Designing an antibody Fv against ribosomal protein L37AE/L43A

The binder covers a patch of loops and short helical stretches on ribosomal protein L37AE/L43A from Hyphomicrobiales. Aromatic and small side chains share this surface with arginines and aspartates.

The target sequence, possibly one domain of the protein: MNADDTITCPRCRQGLVIPVKVKRTGEVIYLCEECEAVWFSPDTIDYATFNYFNLYMERLGLPDSWAELERIQR

The starting Fv: VH: EVQLVESGGGLVQPGGSLRLSCAASGFTMIYILIHWVRQAPGKGLEWIGEIDPYNSFPNVHEKFKDRFTISVDKAKNSAYLQMNSLRAEDTAVYYCTRFDLEQGIPPPFDVWGQGTLVTVSS VL: DIQLTQSPSSLSASVGDRVTITCRASESVSVGGINLLQWYQQKPGKAPKLLIYAASNLQSGVPSRFSGSGSGTDFTLTISSLQPEDFATYYCQQIYYPLTFGQGTKLEIK

Predicted starting complex, target first:
């Protein structure tokens, strides 16, 4: 999924799920702008398959801040 | 031991309101969704909605959105179902259950409360 | 909404029988190769009890005579040798939004 392939968040059904890169690891994740639900593959994005962004970042030893992320442009 | 206990059920007249409680023990409501499910007498299971205690964000089925709200009080380790404008068809046993989201696809609804009966009758 | 249709709606069987119950979804309940389909057992006056999650994973503490199979839209719960405590109502459930349950299958002693 690239920056032009945004979808309505299936978790909160209000925000958009966008691809972002974690600056320090280079990993691309799929993150809702509103509720911060996160997925690790575009084909797993669904209501019940989400993870918590802060828990993911904590497990990496990183701050749970959008400053750690880089939006993916076309 | 991990438990959920519902309370607050009872007899209420049509048009009335009732607040159900779901008290958790043996775990803390952090990364664990609390869901509400009801069952009318002799009928099947019907999902009402859930709340994420992490951000206090509820998801309520469109069928109930205008009459039911779900909330959480993390200090009391409890979730609540507020029901307004009650109708006869809302007569059911109301259950709370949990969905632990710390790992990929964990087993959903692994712990249920015993249920609390709501009867809506004139 | 994804509808789940169970077959049969009721069933009479004897202790020791092999029992199968099917659940058909109106749309696929797979995401990323994972089937978001559960099976529950419910006895009168009790809350449901989780048996199987993600179509085929046996929940901790559930006897191995219970098994689940299927993918996409068609799923089966199997009890390989029915025991007296297995007489109950069984529900399938999917967890796409909004969450839905099958109508139930009542399993009675013959």
């Amino acid at each position: 999924m690239n920056a032009d392939d945004t979808i309505t968040c299936p978790r909160c059904r209000q925000g958009l799920v966008i691809p972002v890169k974690v600056k320090r690891t280079g990993e691309v994740i799929y993150l809702c702008e509103e509720c911060e639900a996160v997925w690790f593959s575009p084909d797993t994005i669904d209501y019940a398959t989400f993870n918590y962004f802060n828990l993911y970042m904590e497990r990496l030893g990183l701050p749970d801040s959008w400053a750690e992320l880089e939006r993916i442009q076309r | 031991e991990v438990q959920l206990v519902e309370s607050g059920g009872g007899l209420v007249q049509p048009g009335g309101s009732l607040r159900l409680s779901c008290a958790a023990s043996g775990f803390t409501m952090i990364y664990i969704l609390i869901h509400w499910v009801r069952q009318a007498p002799g009928k099947g299971l019907e999902w009402i909605g859930e709340i994420d205690p992490y951000n206090s964000f509820p998801n309520v089925h469109e069928k109930f959105k205008d009459r039911f709200t779900i909330s959480v009080d993390k200090a009391k380790n409890s979730a609540y179902l507020q029901m307004n404008s009650l109708r006869a068809e809302d007569t059911a046993v109301y259950y709370c259950t949990r969905f632990d989201l710390e790992q990929g696809i964990p087993p959903p609804f692994d712990v249920w409360g015993q249920g609390t009966l709501v009867t809506v009758s004139s | 909404d994804i509808q789940l249709t169970q077959s049969p709606s009721s069933l009479s069987a004897s202790v020791g029988d092999r029992v199968t119950i099917t659940c058909r979804a109106s749309e696929s309940v797979s995401v990323g190769g994972i089937n978001l389909l559960q099976w529950y057992q419910q006895k009168p006056g009790k809350a449901p009890k989780l048996l199987i999650y993600a179509a085929s994973n046996l929940q901790s503490g559930v006897p191995s005579r219970f098994s689940g199979s299927g993918s996409g839209t068609d799923f089966t719960l199997t009890i390989s040798s029915l025991q007296p405590e297995d007489f109950a109502t069984y529900y399938c459930q999917q967890i796409y939004y909004p969450l839905t349950f099958g109508q139930g299958t009542k399993l009675e002693i013959k």

All structures here are computer models, and the effects on binding are predicted from them rather than measured. Binder residues carry H: for the heavy chain or L: for the light chain, target residues have no prefix, and numbering is sequential along each chain. Each round alters the parent, meaning the best design so far.

1. H:Y54 lies against Y52 and N54 and hydrogen-bonds to the latter, while H:N59 bonds to the backbone of R11. What is the net effect on binding of H:Y54N with H:N59R? Prediction: a large net loss. The variant cannot be placed reliably on the target, so its contacts are unknown. Removing an aromatic ring could be costly, as could adding positive charge near R11 and R13, but the two effects cannot be separated.

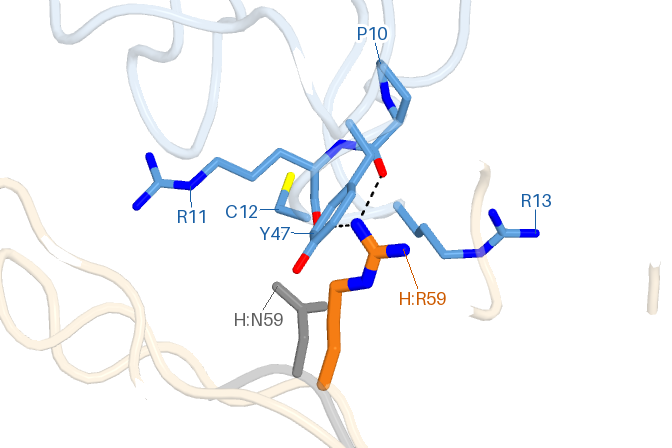
H:N59R is shown near P10, R11, C12, R13 and Y47, with the old side chain gray, the new one orange and target residues blue. Here and below, any dashes link polar atoms that lie close in one sampled model; a bond that most other predictions lack is treated as absent in the text.

2. H:D52 forms a salt bridge with R11 and a hydrogen bond with Y52, and L:Y96 rests against D46. What binding outcome is expected from H:D52K with L:Y96W? Prediction: likely much impaired relative to the parent. No dependable bound arrangement emerges. Charge reversal beside R11 is a plausible cause, since it turns attraction into repulsion, although the bulkier tryptophan may contribute.

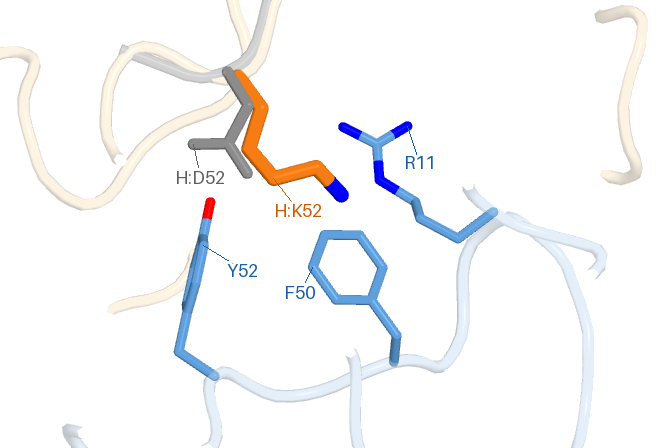
H:D52K is laid onto the parent's pose beside R11, F50 and Y52.

3. L:I95, in CDR-L3, touches A48. Would the L:I95L variant be preferred over the parent for engaging the target? Prediction: yes, it is expected to bind better, and it becomes the parent. Leucine touches the same alanine, so the contacts alone do not explain the gain. Moving the side chain's branch farther from the backbone may ease the fit.

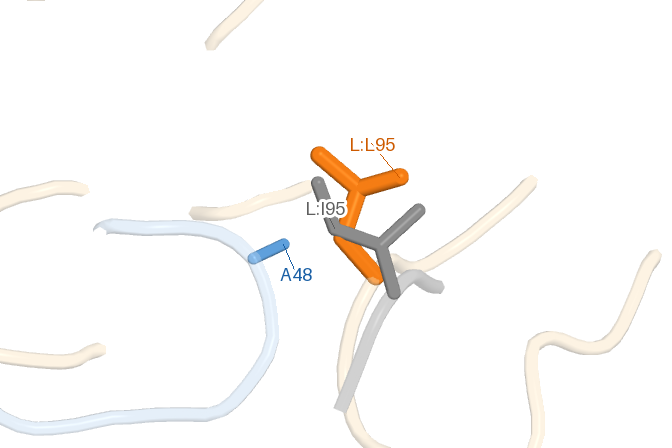
L:I95L is shown next to A48.

4. H:Y31, in CDR-H1, meets Y52, N54 and L55 and hydrogen-bonds to N54. H:N59 now leans on Y47. How does binding change overall with H:Y31H and H:N59Y? Prediction: a large net loss. The model leaves the variant's position uncertain. Histidine may fall short of tyrosine's reach, or a new ring at H:59 may crowd Y47.

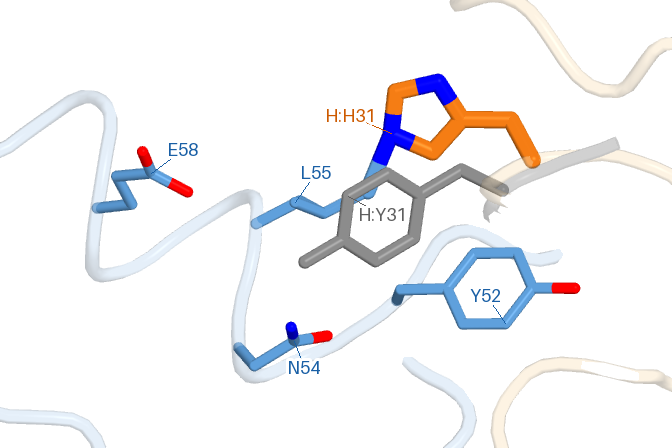
H:Y31H appears with Y52, N54, L55 and E58.

5. H:N55, in CDR-H2, has no consistent target contact, and H:F99, in CDR-H3, only grazes A48. What outcome is expected from H:N55W with H:F99L? Prediction: binding is likely impaired relative to the parent. The tryptophan reaches Y52, but the leucine has no lasting contact. Although a few contacts appear elsewhere, H:Y31 leaves Y52 and trades its hydrogen bond to N54 for one to E58, and H:L33 leaves R11. The pair seems to rearrange the interface at the expense of useful interactions.

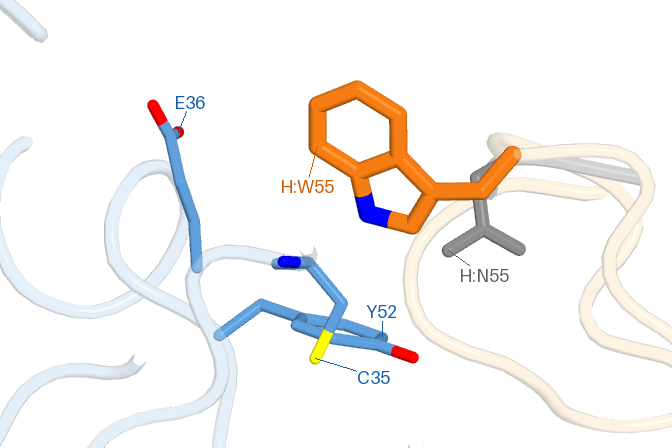
H:N55W is drawn with C35, E36 and Y52.

6. H:Y31 spans Y52, N54 and L55, while L:L36, in CDR-L1, sits against T49. Would a variant carrying H:Y31N and L:L36F be preferred? Prediction: no, the parent is expected to bind far better. There is no trustworthy model of this complex to inspect. Asparagine may be too short to replace tyrosine, and phenylalanine may be too large beside T49.

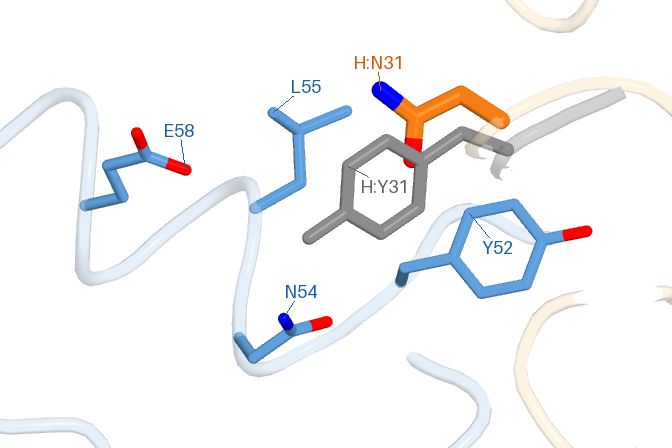
H:Y31N is overlaid on the parent's pose near Y52, N54, L55 and E58.

7. H:F99 makes only glancing contact with A48. What is the net effect of H:F99W alone? Prediction: a net loss in binding. Tryptophan presses more fully against A48, and H:N59 regains its bond to the R11 backbone. However, L:L95 loses A48 and L:L36 shifts from T49 to A48. The larger ring probably disturbs its light-chain neighbours, so closer contact at one position can come with a poorer fit overall.

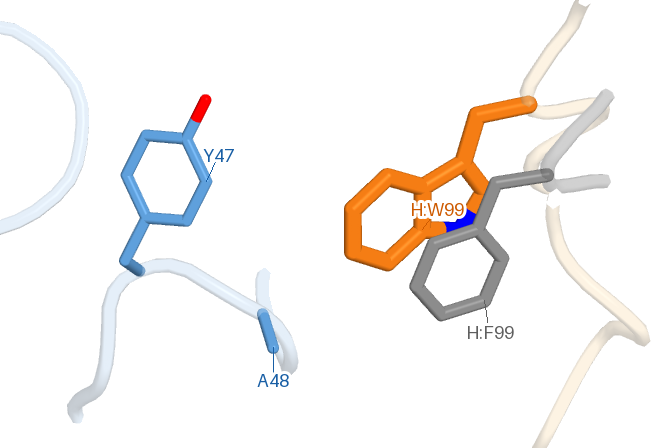
H:F99W is shown beside Y47 and A48.

8. H:F57, in CDR-H2, has no persistent target contact in the parent, and L:Y96, in CDR-L3, lies against D46. What should be expected of H:F57L with L:Y96R? Prediction: binding is likely improved, and both substitutions enter the parent. Arginine keeps the contact with D46 and adds a salt bridge, while H:L57 stays uninvolved. Elsewhere, H:I105 gains T49 and L:L95 loosens from A48. Pairing a positive side chain with the aspartate is the likeliest explanation, though neither substitution is tested alone.

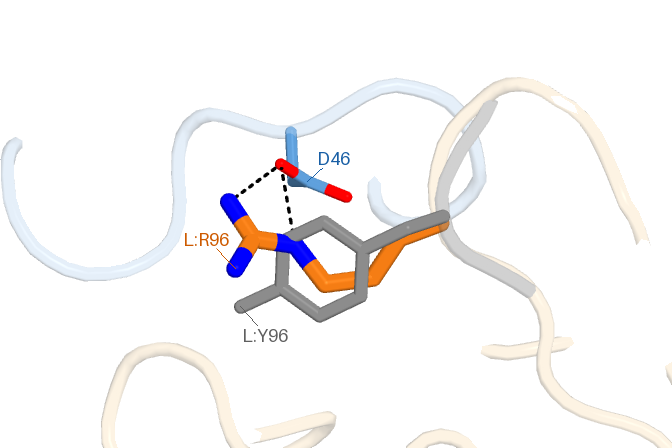
L:Y96R is drawn next to D46.

9. H:I105, in CDR-H3, touches T49, and L:G32, in CDR-L1, shares a backbone-to-backbone hydrogen bond with D43. Would H:I105V with L:G32L engage the target better than the parent? Prediction: no, the parent is strongly favored. The modelling finds no convincing placement for the variant. Glycine permits backbone angles and close approaches that leucine does not, so replacing it may disrupt the bond to D43, but this round cannot exclude the valine.

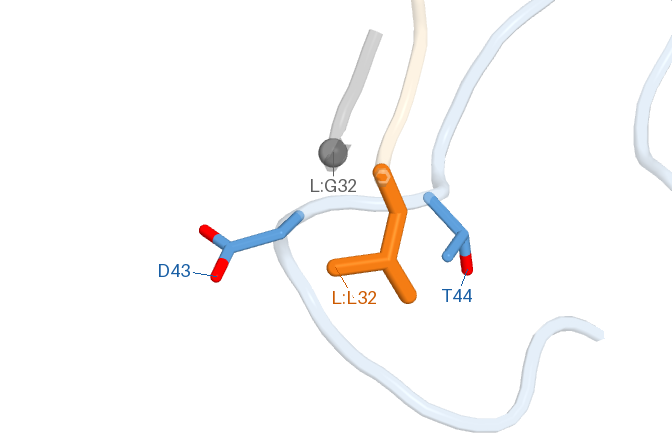
L:G32L appears with D43 and T44.

10. H:Y31 contacts L55 and hydrogen-bonds to N54. L:Y97, in CDR-L3, lies against R13 and Y47 and hydrogen-bonds to R13. What is the net effect of H:Y31M with L:Y97M? Prediction: a net loss in binding. H:M31 touches Y52 and L55 but not N54, and L:M97 retains only Y47. H:L33 and H:H35 gain contact with Y47, while the salt bridge from H:E50 to R11 disappears. The flexible methionines seem to preserve some packing without sustaining the polar interactions.

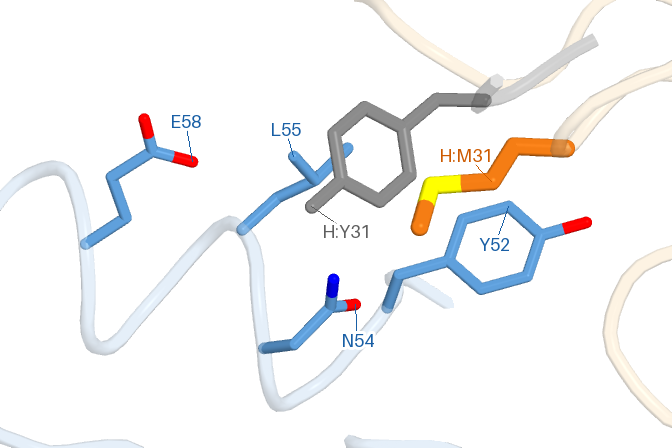
H:Y31M is shown among Y52, N54, L55 and E58.

11. With L:Y97 still contacting both R13 and Y47 in the parent, what outcome is expected from L:Y97R alone? Prediction: binding is likely much impaired. Arginine keeps Y47 but loses R13. The H:E50 salt bridge to R11 also goes, as do the contacts of H:N59 with R13 and Y47. Exchanging a ring for a positive charge beside R13 probably unsettles this whole basic corner of the site.

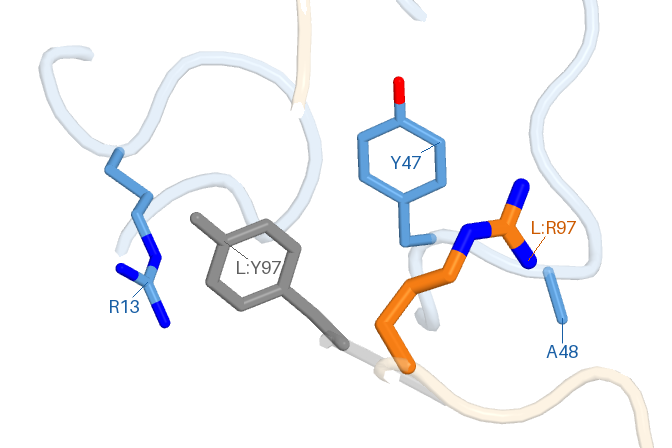
L:Y97R is drawn with R13, Y47 and A48.

12. L:L36 touches T49, and L:Y97 meets R13 and Y47. Would L:L36Y with L:Y97V be preferred over the parent? Prediction: no, the parent is expected to bind far better. L:Y36 reaches both A48 and T49, and L:V97 keeps both neighbours without the hydrogen bond. H:I105 loses T49, and Y47 exchanges H:N59 for H:L33 and H:H35. These contacts do not readily explain so large a drop. Valine may be a poor substitute for a broad ring, or the added bulk at L:36 may shift the interface.

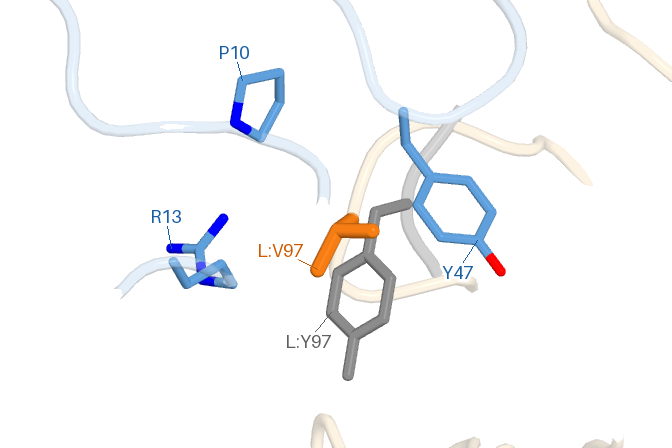
L:Y97V appears beside P10, R13 and Y47.

13. H:I105 rests on T49, while L:Y97 contacts Y47 and hydrogen-bonds to R13. What binding outcome is expected from H:I105V with L:Y97F? Prediction: likely improved, and both substitutions are carried forward. Phenylalanine stays against R13 and Y47 without the hydrogen bond, valine has no regular target contact, and H:Q103 settles against R59. Together with the other replacements at L:97, this suggests that the ring matters more than the hydroxyl, though the gain belongs to the pair. Because H:I105V is tolerated here, L:G32L becomes the stronger suspect in round 9.

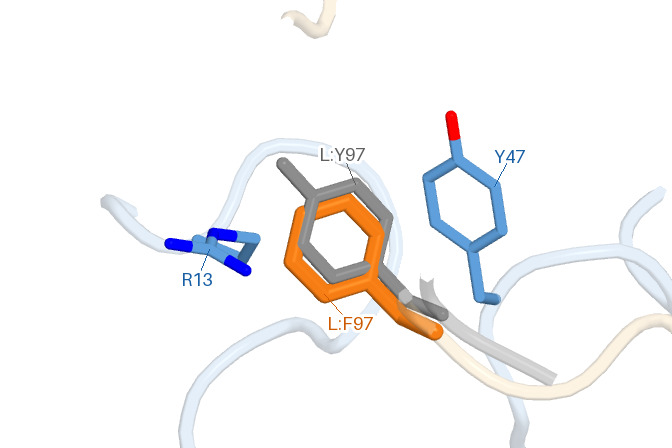
L:Y97F is shown with R13 and Y47.

14. L:L95 now only brushes D46, Y47 and A48. What is the net effect of L:L95R on binding? Prediction: essentially no net effect, so the parent is retained. Arginine hydrogen-bonds to the backbone of A48, and contacts appear elsewhere with C12, T49 and R59. Meanwhile H:L33 leaves R11 and H:Q103 no longer lies against R59. The gains and losses plausibly cancel.

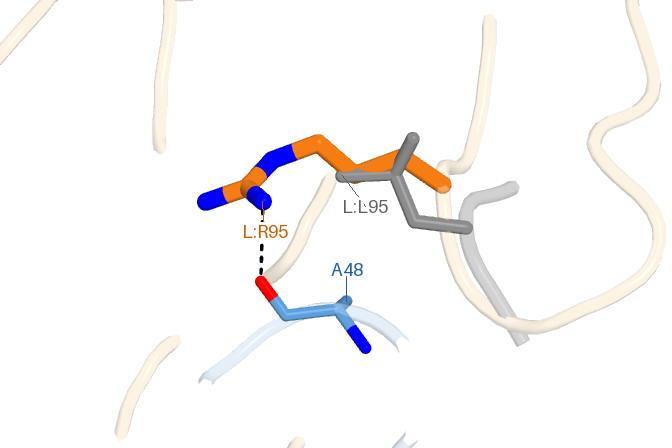
L:L95R is drawn beside A48.

15. H:F99 still just reaches A48. What outcome is expected from H:F99L on its own? Prediction: binding is likely impaired relative to the parent. Leucine makes no stable target contact, H:V105 picks up T49, and H:Q103 loses its packing against R59. Since both a smaller and a larger side chain fare worse here, phenylalanine may fill a space that shapes CDR-H3, despite touching the target so lightly.

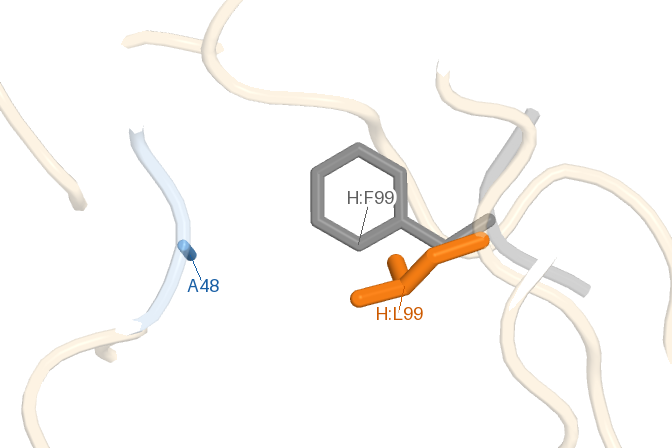
H:F99L appears next to A48.

16. H:F99 skims A48, and L:I34, in CDR-L1, has no regular partner on the target. Would H:F99W with L:I34Y be preferred? Prediction: no, the parent is expected to bind better. Tryptophan sits against A48 and tyrosine reaches T44, but the packing between H:Q103 and R59 is lost. The tryptophan may carry the same cost as in round 7, which leaves the value of L:I34Y unresolved.

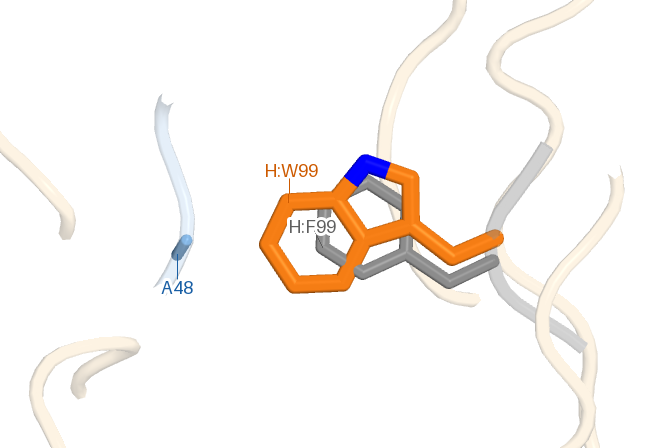
H:F99W is shown with A48.

17. H:D52 touches and hydrogen-bonds to Y52, while H:N59 bonds to the R11 backbone and contacts Y47. What is the net effect of H:D52F with H:N59V? Prediction: a net loss in binding. Phenylalanine still meets Y52, but valine hardly reaches R11 or Y47, and both hydrogen bonds vanish. H:Y31 also leaves Y52. Nonpolar side chains probably cannot repay the loss of these polar interactions in CDR-H2.

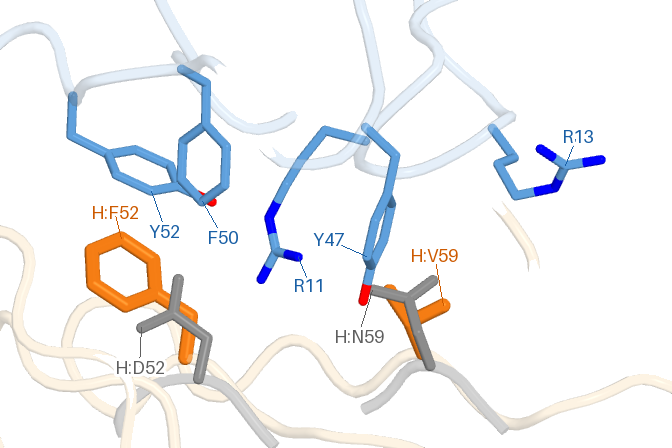
H:D52F and H:N59V are drawn with R11, R13, Y47, F50 and Y52.

The best design overall comes from round 13 and carries H:F57L, H:I105V, L:I95L, L:Y96R and L:Y97F. It is predicted to bind far better than the starting Fv, and its interface is modelled with confidence.

Its sequence: VH: EVQLVESGGGLVQPGGSLRLSCAASGFTMIYILIHWVRQAPGKGLEWIGEIDPYNSLPNVHEKFKDRFTISVDKAKNSAYLQMNSLRAEDTAVYYCTRFDLEQGVPPPFDVWGQGTLVTVSS VL: DIQLTQSPSSLSASVGDRVTITCRASESVSVGGINLLQWYQQKPGKAPKLLIYAASNLQSGVPSRFSGSGSGTDFTLTISSLQPEDFATYYCQQLRFPLTFGQGTKLEIK

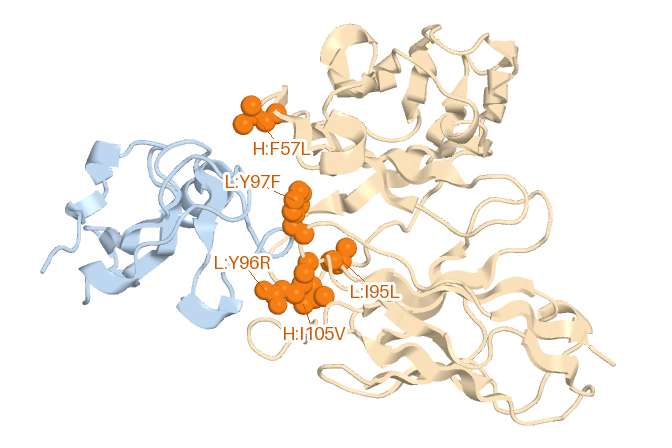
The final complex has the target in pale blue and the binder in pale orange, with side chains that differ from the start as orange spheres.

Against this target, the predictions favor complementary charges around well-fitted aromatic contacts. H:E50 pairs with R11 and hydrogen-bonds to Y47, while L:R96 pairs with D46. An uncharged aromatic ring at L:97 covers R13 and Y47, and tyrosines at H:31 and H:54 lie against Y52 and hydrogen-bond to N54. Short polar side chains, H:D52 and H:N59, supply bonds to Y52 and the R11 backbone. Leucines at H:33, H:101 and L:99 and valine at L:31 add packing, and H:Q103 engages R59, although these positions, like H:50, are never varied.

Near A48 and T49, the predictions favor careful sizing: phenylalanine at H:99, leucine at L:36, and leucine over isoleucine at L:95, where arginine does about as well as leucine. Glycine at L:32 appears to suit the backbone contact with D43. The models argue against positive charges facing R11 and R13, against giving up the interface rings or the polar side chains of CDR-H2, and against adding bulk just to make more contact. The evidence is firmest at H:99, L:95 and L:97, where single substitutions are compared directly with their parents.